# A minibinder against a bacterial universal stress protein

The target was a bacterial universal stress protein, or possibly one domain of it, and the starting design was a 93-residue minibinder.

Target sequence: MQPKILVALDFLAPAPWAVGYAIRLAARLHLPLVFMGVVSAGGAAWTEGGDSSPENLEEAHKQRLEHVVRQCQEEGVVLEILLSSGPFFQGISQVLDSSDNFRFLVMGAPQETPALETEGFLAAMKDLHQRFRGEILLVREQGKVARLADWEQPNRGRKP

Starting design: MEEEVEVVQIGGFTVEIFMIAGILVVVVFQAAAGFTEEEIKEIEELLEKAVKRRIKRDFKQRVYIIDAEGKIVVFDLTKKDGKVSVKREEKSR

The two are predicted to dock like this:
């Protein structure tokens, strides 16, 4: 089975720079890209008090998806799409379990400062990393990329 | 040029289907339940009809859907020489 790249984007806190990076990586490696877009569970579909279930994807989210599709076409990247309204990290874990050969997971990095306030993010990433045999790449807004393993390295003393 | 959007109720789920630049896009808005086998079959039939109606060329695409319980179902969509096939991918493990 050919390996694939998974890129995950939360539409409510999007990191389009991570998607751009994933597309270029897929093009360079000649690998298919799976785009997982998550519409946050903050919508009315979860509660009776909301009165209406979402029945369509918001226009802004469709426009963002269209940019992803067109960029993949420009770069010659085979694109597969999964859209979800469930919990972000749980959905990623399920995709990684259900598909047989992801080589990379790409997603946006939290702001570096303050690093200690990202403990919840790193805990979720640690759980994913234990279940995922490929490489997790965290992408910052300026395009800088770090492997998750480099983030998890212990540092002696205080860090900013 | 936005293509026609189709919104269908299948059991407790709302399914939206549309096209972007030749890619079939499927969105499942979750209810509080997982997919039944009957609902998966209805989605499969919906996808087959969508490919027959919307795709006018040889075509191959995978579509992922996910339910409220985290169950993922994958469909392989193919159109070749006018013949449409929608196959549910069996979990390899």
């Amino acid at each position: 089975m050919q390996p694939k790249i998974l890129v995950a984007l939360d539409f409510l806190a999007p990191a389009p720079w991570a998607v751009g990076y994933a597309i270029r990586l897929a093009a360079r490696l000649h690998l298919p890209l799976v785009f997982m877009g998550v519409v946050s569970a903050g919508g009315a579909a979860w509660t009776e008090g909301g009165d209406s279930s979402p029945e369509n994807l918001e226009e802004a989210h469709k426009q963002r998806l269209e940019h992803v599709v067109r960029q993949c076409q420009e770069e010659g990247v085979v694109l597969e799409i999964l859209l979800s309204s469930g919990p972000f990290f749980q959905g990623i874990s399920q995709v990684l379990d259900s598909s047989d050969n992801f080589r990379f997971l790409v997603m946006g990095a939290p702001q570096e400062t303050p690093a200690l306030e990202t403990e919840g993010f790193l805990a979720a990433m640690k759980d994913l990393h234990q279940r995922f045999r490929g490489e997790i790449l965290l992408v910052r807004e300026q395009g800088k990329v770090a492997r998750l393993a480099d983030w998890e390295q212990p540092n002696r003393g205080r860090k900013p | 040029m936005e293509e026609e959007v189709e919104v269908v109720q299948i059991g407790g789920f709302t399914v939206e289907i549309f096209m972007i630049a030749g890619i079939l896009v499927v969105v499942v808005f979750q209810a509080a339940a997982g997919f039944t086998e009957e609902e998966i079959k209805e989605i499969e039939e919906l996808l087959e009809k969508a490919v027959k109606r919307r795709i006018k060329r040889d075509f191959k695409q995978r579509v992922y859907i996910i339910d409220a319980e985290g169950k993922i179902v994958v469909f392989d969509l193919t159109k070749k020489d006018g013949k449409v096939s929608v196959k549910r991918e069996e979990k390899s493990r």

All structures and binding effects here were predicted from modelled interfaces, not measured.

The binder presented a sheet to the target. From its second and third strands and the loop between them, Phe18, Ile20, Ala21, Ile23 and Val25 lay along a target helix, from Lys62 to Gln73. Binder Thr14, Glu16 and Phe29 met the target loop at Glu55 to Leu57. Binder Val27, Arg62, Tyr64 and Ile66 covered the target strand from Glu80 to Ser84, and binder Ile72 reached target Gln94 and Val95.

Each trial was made on, and compared with, the best design so far, called the parent.

## Trial 1: p.Ile20Leu/p.Ala21Leu

With p.Ile20Leu/p.Ala21Leu, predicted binding went down sharply. Binder Ile20 had rested against target Leu65, Glu66 and Val69, while Ala21 touched Arg70 and hydrogen-bonded through its backbone to Gln73. The variant could not be placed reliably. Either a reshaped strand residue or a bulkier loop residue might have spoiled the fit to the helix.

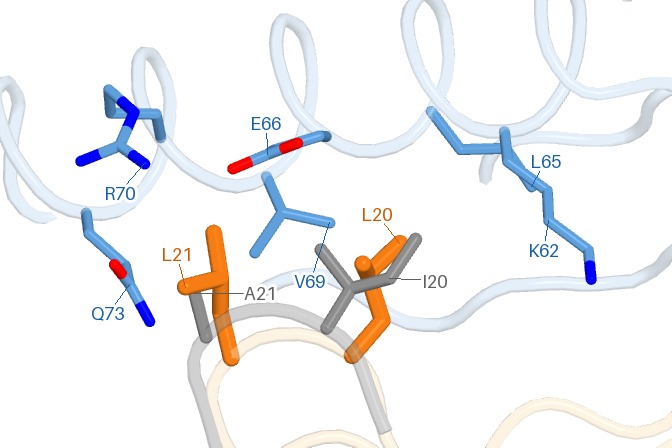
Mutations p.Ile20Leu/p.Ala21Leu, with old side chains in gray, new ones in orange, and target Lys62, Leu65, Glu66, Val69, Arg70 and Gln73 in blue. Here and below, any dashes link polar atoms that lie close in one sampled model; only those that persist from model to model count as bonds in the text.

## Trial 2: p.Gln30Glu/p.Ile72Lys

Checked in silico, p.Gln30Glu/p.Ile72Lys looked like a downgrade. Binder loop residue 30 only grazed target Ser85, before and after. On the fifth strand, lysine gave up the isoleucine's packing with target Gln94 and Val95 and merely brushed Ser98. Losing that nonpolar contact was a plausible cause, though the new charge at 30 could have contributed.

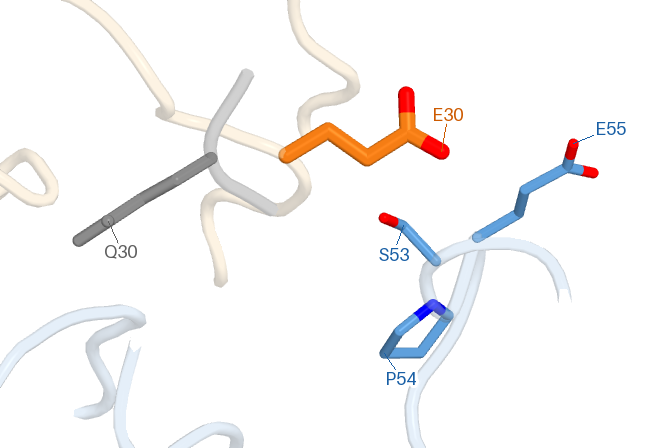
Mutation p.Gln30Glu near target Ser53, Pro54 and Glu55, with the old binder laid onto the new pose.

## Trial 3: p.Ile20Val/p.Tyr64Asp

The p.Ile20Val/p.Tyr64Asp variant lost much of the parent's predicted binding strength. Binder Tyr64, on the fourth strand, had hydrogen-bonded to target Glu80 and lain against Leu82. No dependable pose emerged. Aspartate would bring a negative charge toward Glu80, and valine would shorten the reach to the helix, but their effects could not be separated.

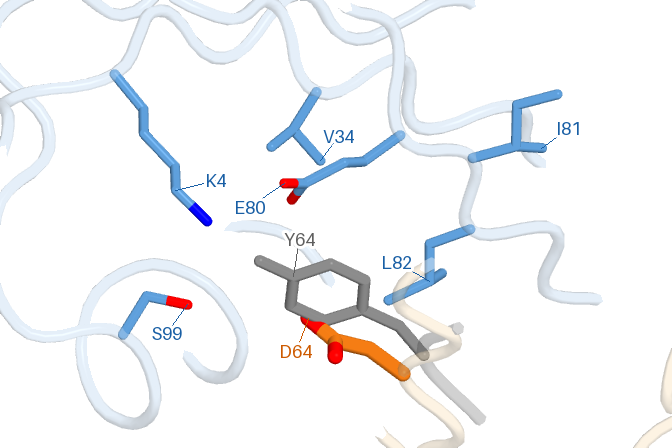
Mutation p.Tyr64Asp near target Lys4, Glu80 and Leu82, with the variant laid onto the earlier pose.

## Trial 4: p.Phe29Leu

Binding was modelled for p.Phe29Leu, which hurt it. The binder's third-strand phenylalanine had spanned target Glu55, Asn56 and Leu57, whereas leucine reached only Asn56. Elsewhere, binder Ile23 picked up target Leu79, and binder Arg62 lost its salt bridge to Glu80. The loop seemed to need the broad face of a ring.

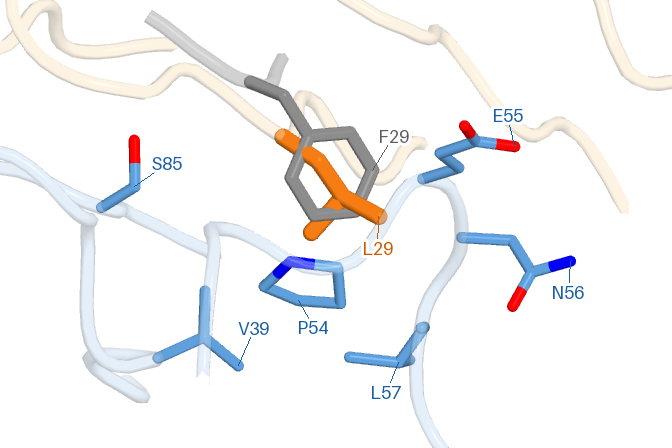
Mutation p.Phe29Leu beside the target loop from Pro54 to Leu57.

## Trial 5: p.Glu16Met

According to the prediction, p.Glu16Met made the binder far worse at holding the target. Binder Glu16, on the second strand, had touched target Asn56, accepted a hydrogen bond from the Leu57 backbone and formed a salt bridge with Lys62. Methionine has similar reach but no carboxylate, which probably explained why the variant found no convincing pose.

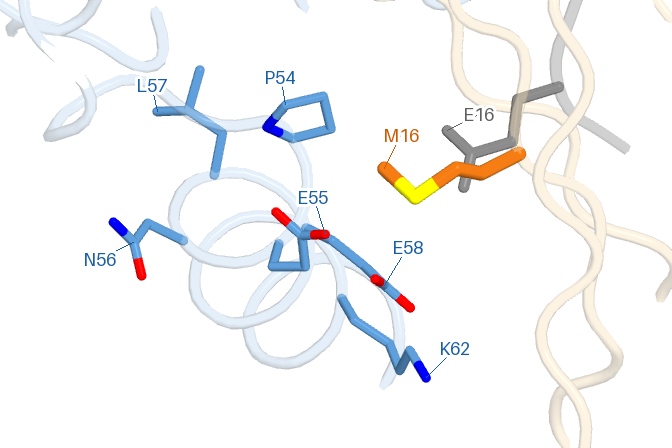
Mutation p.Glu16Met near target Asn56, Leu57 and Lys62.

## Trial 6: p.Glu2Asp/p.Tyr64Glu

Following p.Glu2Asp/p.Tyr64Glu, the binder was expected to bind much more weakly. Binder Glu2, on the first strand, had no lasting target contact, so suspicion fell on position 64. Again an acid replaced the ring facing target Glu80 and Leu82, and again the placement was uncertain. Repulsion from Glu80 would fit both trials, although neither tested the acid alone.

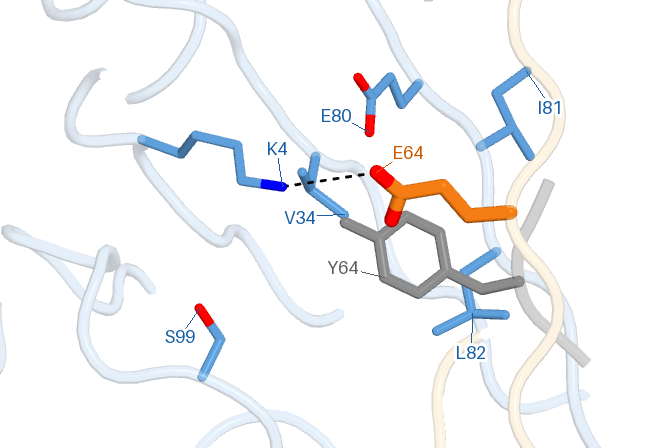
Mutation p.Tyr64Glu near target Lys4, Glu80 and Leu82, among other residues.

## Trial 7: p.Ile23Val

With p.Ile23Val, predicted binding went up. This residue on the binder's third strand leaned on target Val69 both before and after. Valine keeps the β-branching that suits a strand and may simply have fitted more comfortably, but the contacts did not explain the gain. The variant became the parent.

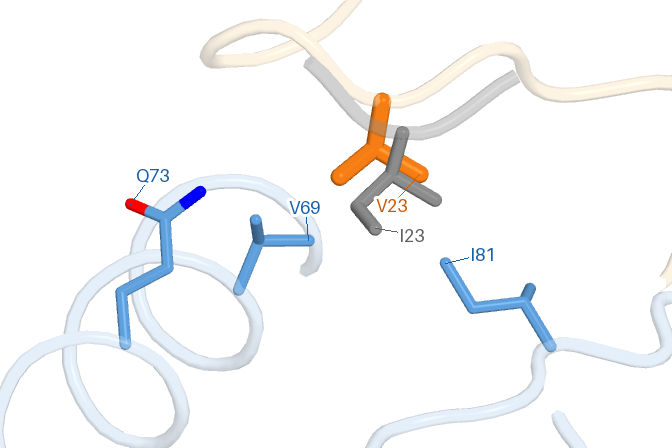
Mutation p.Ile23Val near target Val69, Gln73 and Ile81.

## Trial 8: p.Phe18Gln

In silico, p.Phe18Gln looked like a major downgrade. Glutamine still lay against target Lys62, as the binder's phenylalanine had. However, binder Glu16 lost Asn56 and its salt bridge to Lys62, and Val25 lost target Leu65, although Ala21 gained Val69. A rigid ring on the second strand may have supported this region in a way a flexible amide could not.

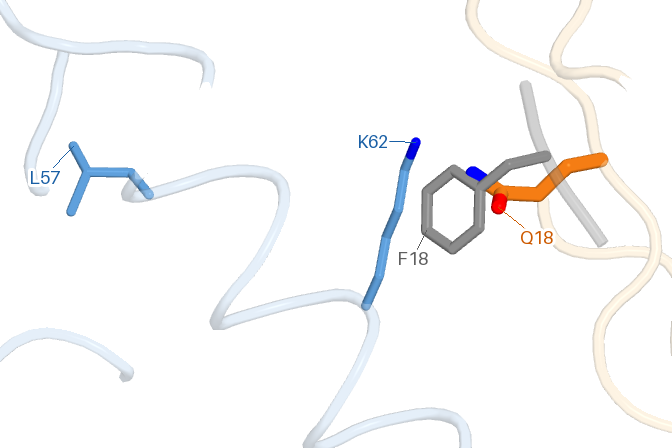
Mutation p.Phe18Gln beside target Leu57 and Lys62.

## Trial 9: p.Phe29Leu

On the Val23 parent, p.Phe29Leu gave a modelled interaction that lost a great deal of strength. Binder Phe29 had covered target Pro54, Glu55 and Asn56, but leucine held no steady contact. The binder also lost the salt bridge from Glu16 to Lys62, the contact of Ala21 with Arg70 and a backbone hydrogen bond from Gln30 to Ser85. Hydrophobicity alone appeared insufficient here in either background.

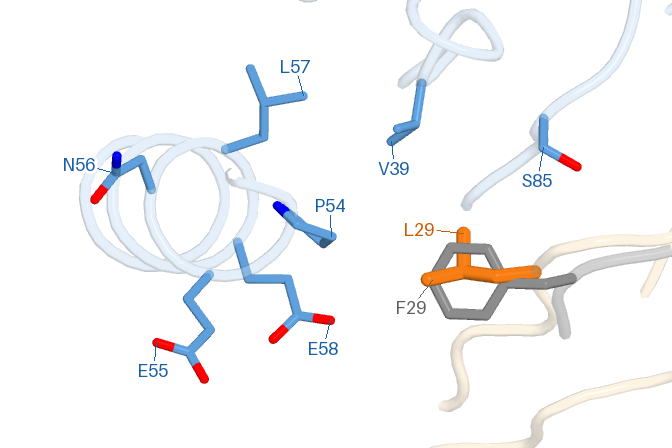
Mutation p.Phe29Leu near target Pro54, Glu55, Asn56 and Ser85.

## Trial 10: p.Glu3Ala

Binding was computed for p.Glu3Ala, which neither helped nor hurt appreciably. Neither side chain at this first-strand binder position engaged the target consistently, so there was presumably little to lose. The parent was kept.

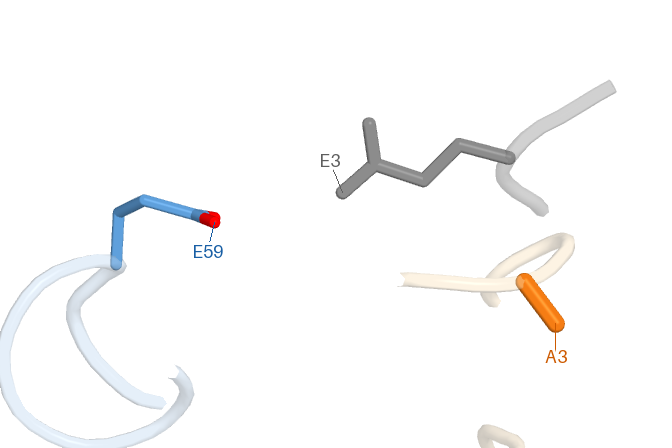
Mutation p.Glu3Ala, shown with target Glu59.

## Trial 11: p.Glu16Arg

The prediction for p.Glu16Arg was a far poorer hold on the target. Arginine cannot accept the binder glutamate's hydrogen bond from the target Leu57 backbone, and it would bring a positive charge toward Lys62. As with methionine, no reliable pose was found, suggesting a need for the carboxylate.

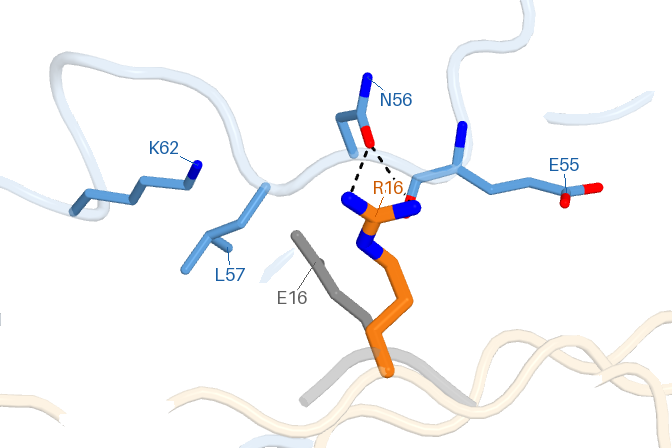
Mutation p.Glu16Arg near target Glu55, Asn56, Leu57 and Lys62.

## Trial 12: p.Val26Thr/p.Ile72Leu

After p.Val26Thr/p.Ile72Leu, predicted binding was much weaker. Binder Val26, on the third strand, had only skimmed target Leu83, while Ile72 sat against Val95. The variant had no trustworthy placement. Threonine adds polarity and leucine moves the side chain's branch point, but the earlier contacts did not account for so large a loss.

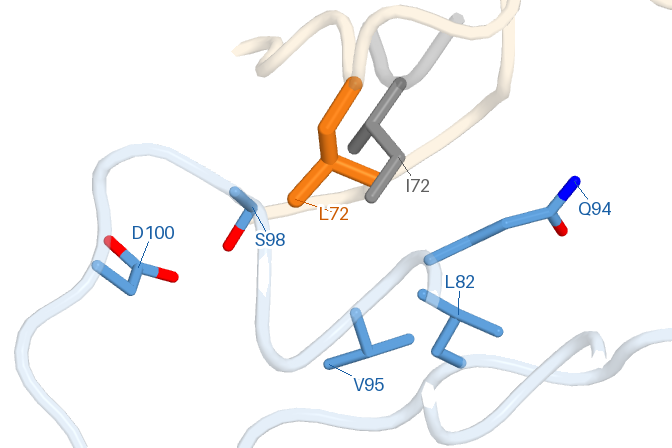
Mutation p.Ile72Leu near target Leu82, Gln94 and Val95, with the variant laid onto the earlier pose.

## Trial 13: p.Phe18Tyr/p.Lys91Arg

With p.Phe18Tyr/p.Lys91Arg, predicted binding stayed about where it was. Binder Tyr18 kept the contact with target Lys62 and added packing and a hydrogen bond to Leu57, the latter through the target backbone. In a binder loop, Arg91 preserved the lysine's salt bridge to Asp100 and added a hydrogen bond to Ser99.

Meanwhile, binder Val25 traded target Leu65 for Ile81 and Leu83, Val69 passed from binder Ile20 to Ala21, and Glu16 lost its salt bridge. Gains and losses may have cancelled, and that bridge did not seem indispensable by itself. Neither mutation was kept.

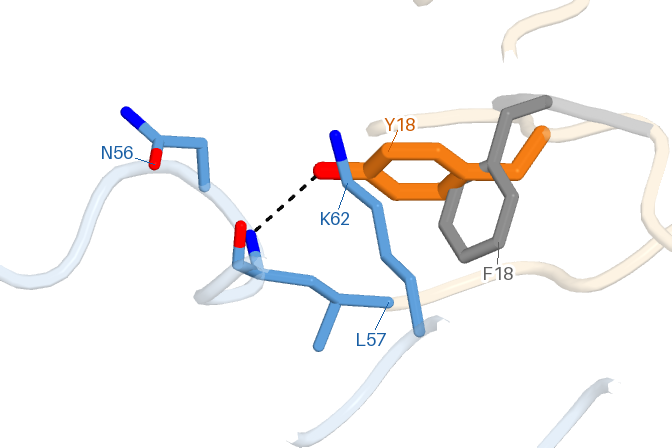
Mutation p.Phe18Tyr near target Asn56, Leu57 and Lys62.

## Trial 14: p.Tyr64His

Checked computationally, p.Tyr64His looked like an upgrade. Binder Tyr64 had hydrogen-bonded to target Lys4, Glu80 and Asp100 in this parent. Histidine kept just the bond to Glu80 and the packing against Leu82, so added contacts were not the explanation. A compact ring that could donate a hydrogen bond, without the acids' negative charge, perhaps suited the site better. His64 joined Val23 in the new parent.

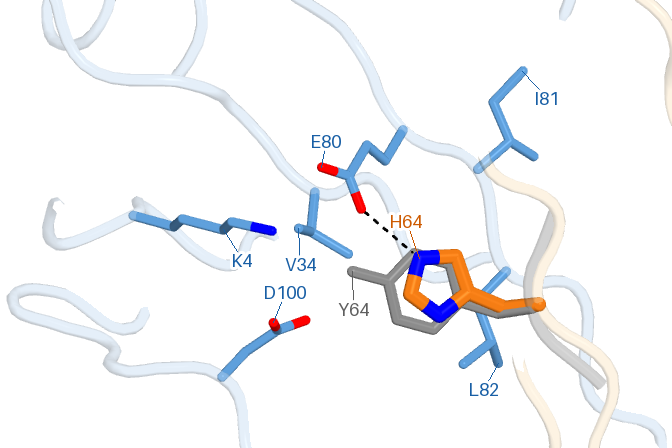
Mutation p.Tyr64His near target Lys4, Glu80, Leu82 and Asp100.

## Trial 15: p.Glu16Gln/p.Ile72Leu

The p.Glu16Gln/p.Ile72Leu variant fell far below the parent in predicted strength. Despite its similar shape, binder Gln16 held none of the glutamate's contacts with target Asn56, Leu57 and Lys62. Binder Leu72 left target Leu82 and Val95 and only brushed Ser98. Both sites let go, so either mutation, or both, could have been responsible.

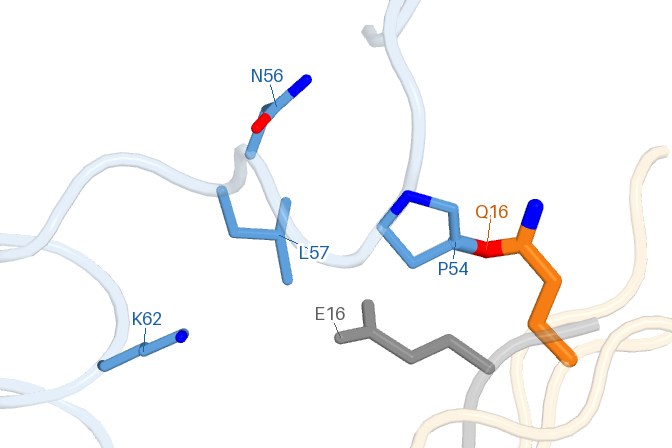
Mutation p.Glu16Gln near target Pro54, Asn56, Leu57 and Lys62.

## Trial 16: p.Phe29Asp/p.His64Arg

Binding was modelled for p.Phe29Asp/p.His64Arg, and it suffered. The pose shifted: binder Asp29 abandoned the target loop from Pro54 to Leu57, Glu16 lost its contacts, and Ile66 gained target Gln94. Binder Arg64 kept Leu82, reached Val34 and formed salt bridges with Glu80 and Asp100, though close to the positive Lys4. Release of the loop probably outweighed those bridges, leaving arginine's own merit unresolved.

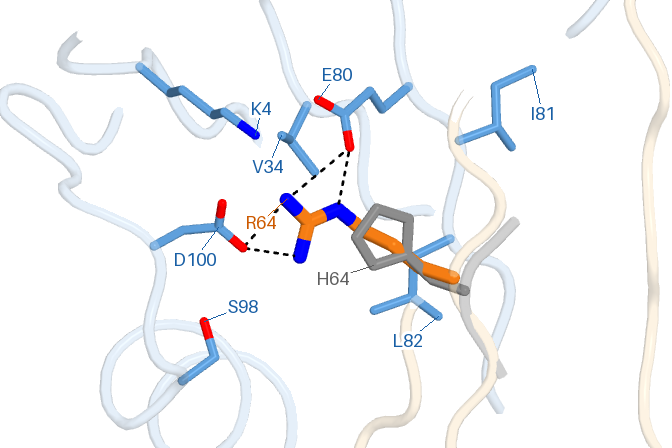
Mutation p.His64Arg near target Lys4, Val34, Glu80, Leu82 and Asp100.

## Trial 17: p.Glu2Ile/p.Val26Ala

According to the prediction, p.Glu2Ile/p.Val26Ala made the binder better at holding the target. Where binder Glu2 had made no steady contact, isoleucine settled against target Lys62, Gln63 and Glu66. Ala26 grazed Leu83 as valine had. Binder Met1 gained a backbone hydrogen bond to Glu66, Phe18 reached Leu57, and Val25 reached Ile81.

Isoleucine may have extended the interface by covering the aliphatic stems of those polar helix residues, though alanine could also have helped the sheet settle. Both mutations were carried forward.

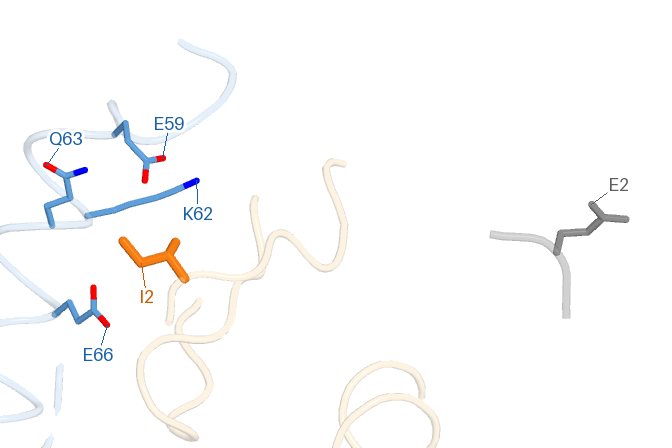
Mutation p.Glu2Ile near target Glu59, Lys62, Gln63 and Glu66, with the old binder laid onto the new pose.

## The best design

The best design came from trial 17 and carried p.Glu2Ile/p.Ile23Val/p.Val26Ala/p.Tyr64His. It was predicted to bind far better than the start, with a confidently modelled interface.

Final design: MIEEVEVVQIGGFTVEIFMIAGVLVAVVFQAAAGFTEEEIKEIEELLEKAVKRRIKRDFKQRVHIIDAEGKIVVFDLTKKDGKVSVKREEKSR

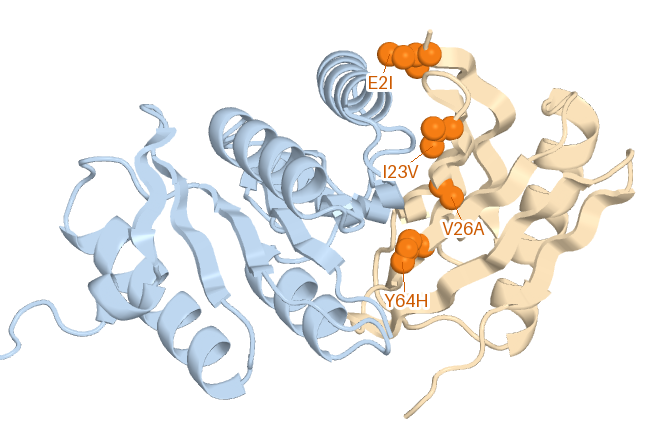
The final complex, with the target in pale blue, the binder in pale orange and side chains that differ from the start as orange spheres.

## What the target wants

At the target's Glu55 to Leu57 loop and nearby Lys62, the predictions favored glutamate at binder position 16 and aromatic rings at 18 and 29. They argued against methionine or arginine at 16, glutamine at 18 and leucine at 29. Tyrosine at 18 was tolerated alongside Arg91.

Along the target helix, they favored a nonpolar row of binder Ile20, Ala21, Val23 and Val25, extended by Ile2, which arrived together with Ala26. Against the Glu80 to Ser84 strand, they favored histidine at binder position 64, with Arg62 pairing with target Glu80 and Asp100, and Val27 and Ile66 supplying packing. Binder Ile72 completed the surface at target Leu82, Gln94 and Val95.

Variants with an acid at binder position 64, or any replacement tried at 20 or 72, all fared worse in the predictions. Those changes are best avoided, with the caveat that each was tested only alongside another mutation.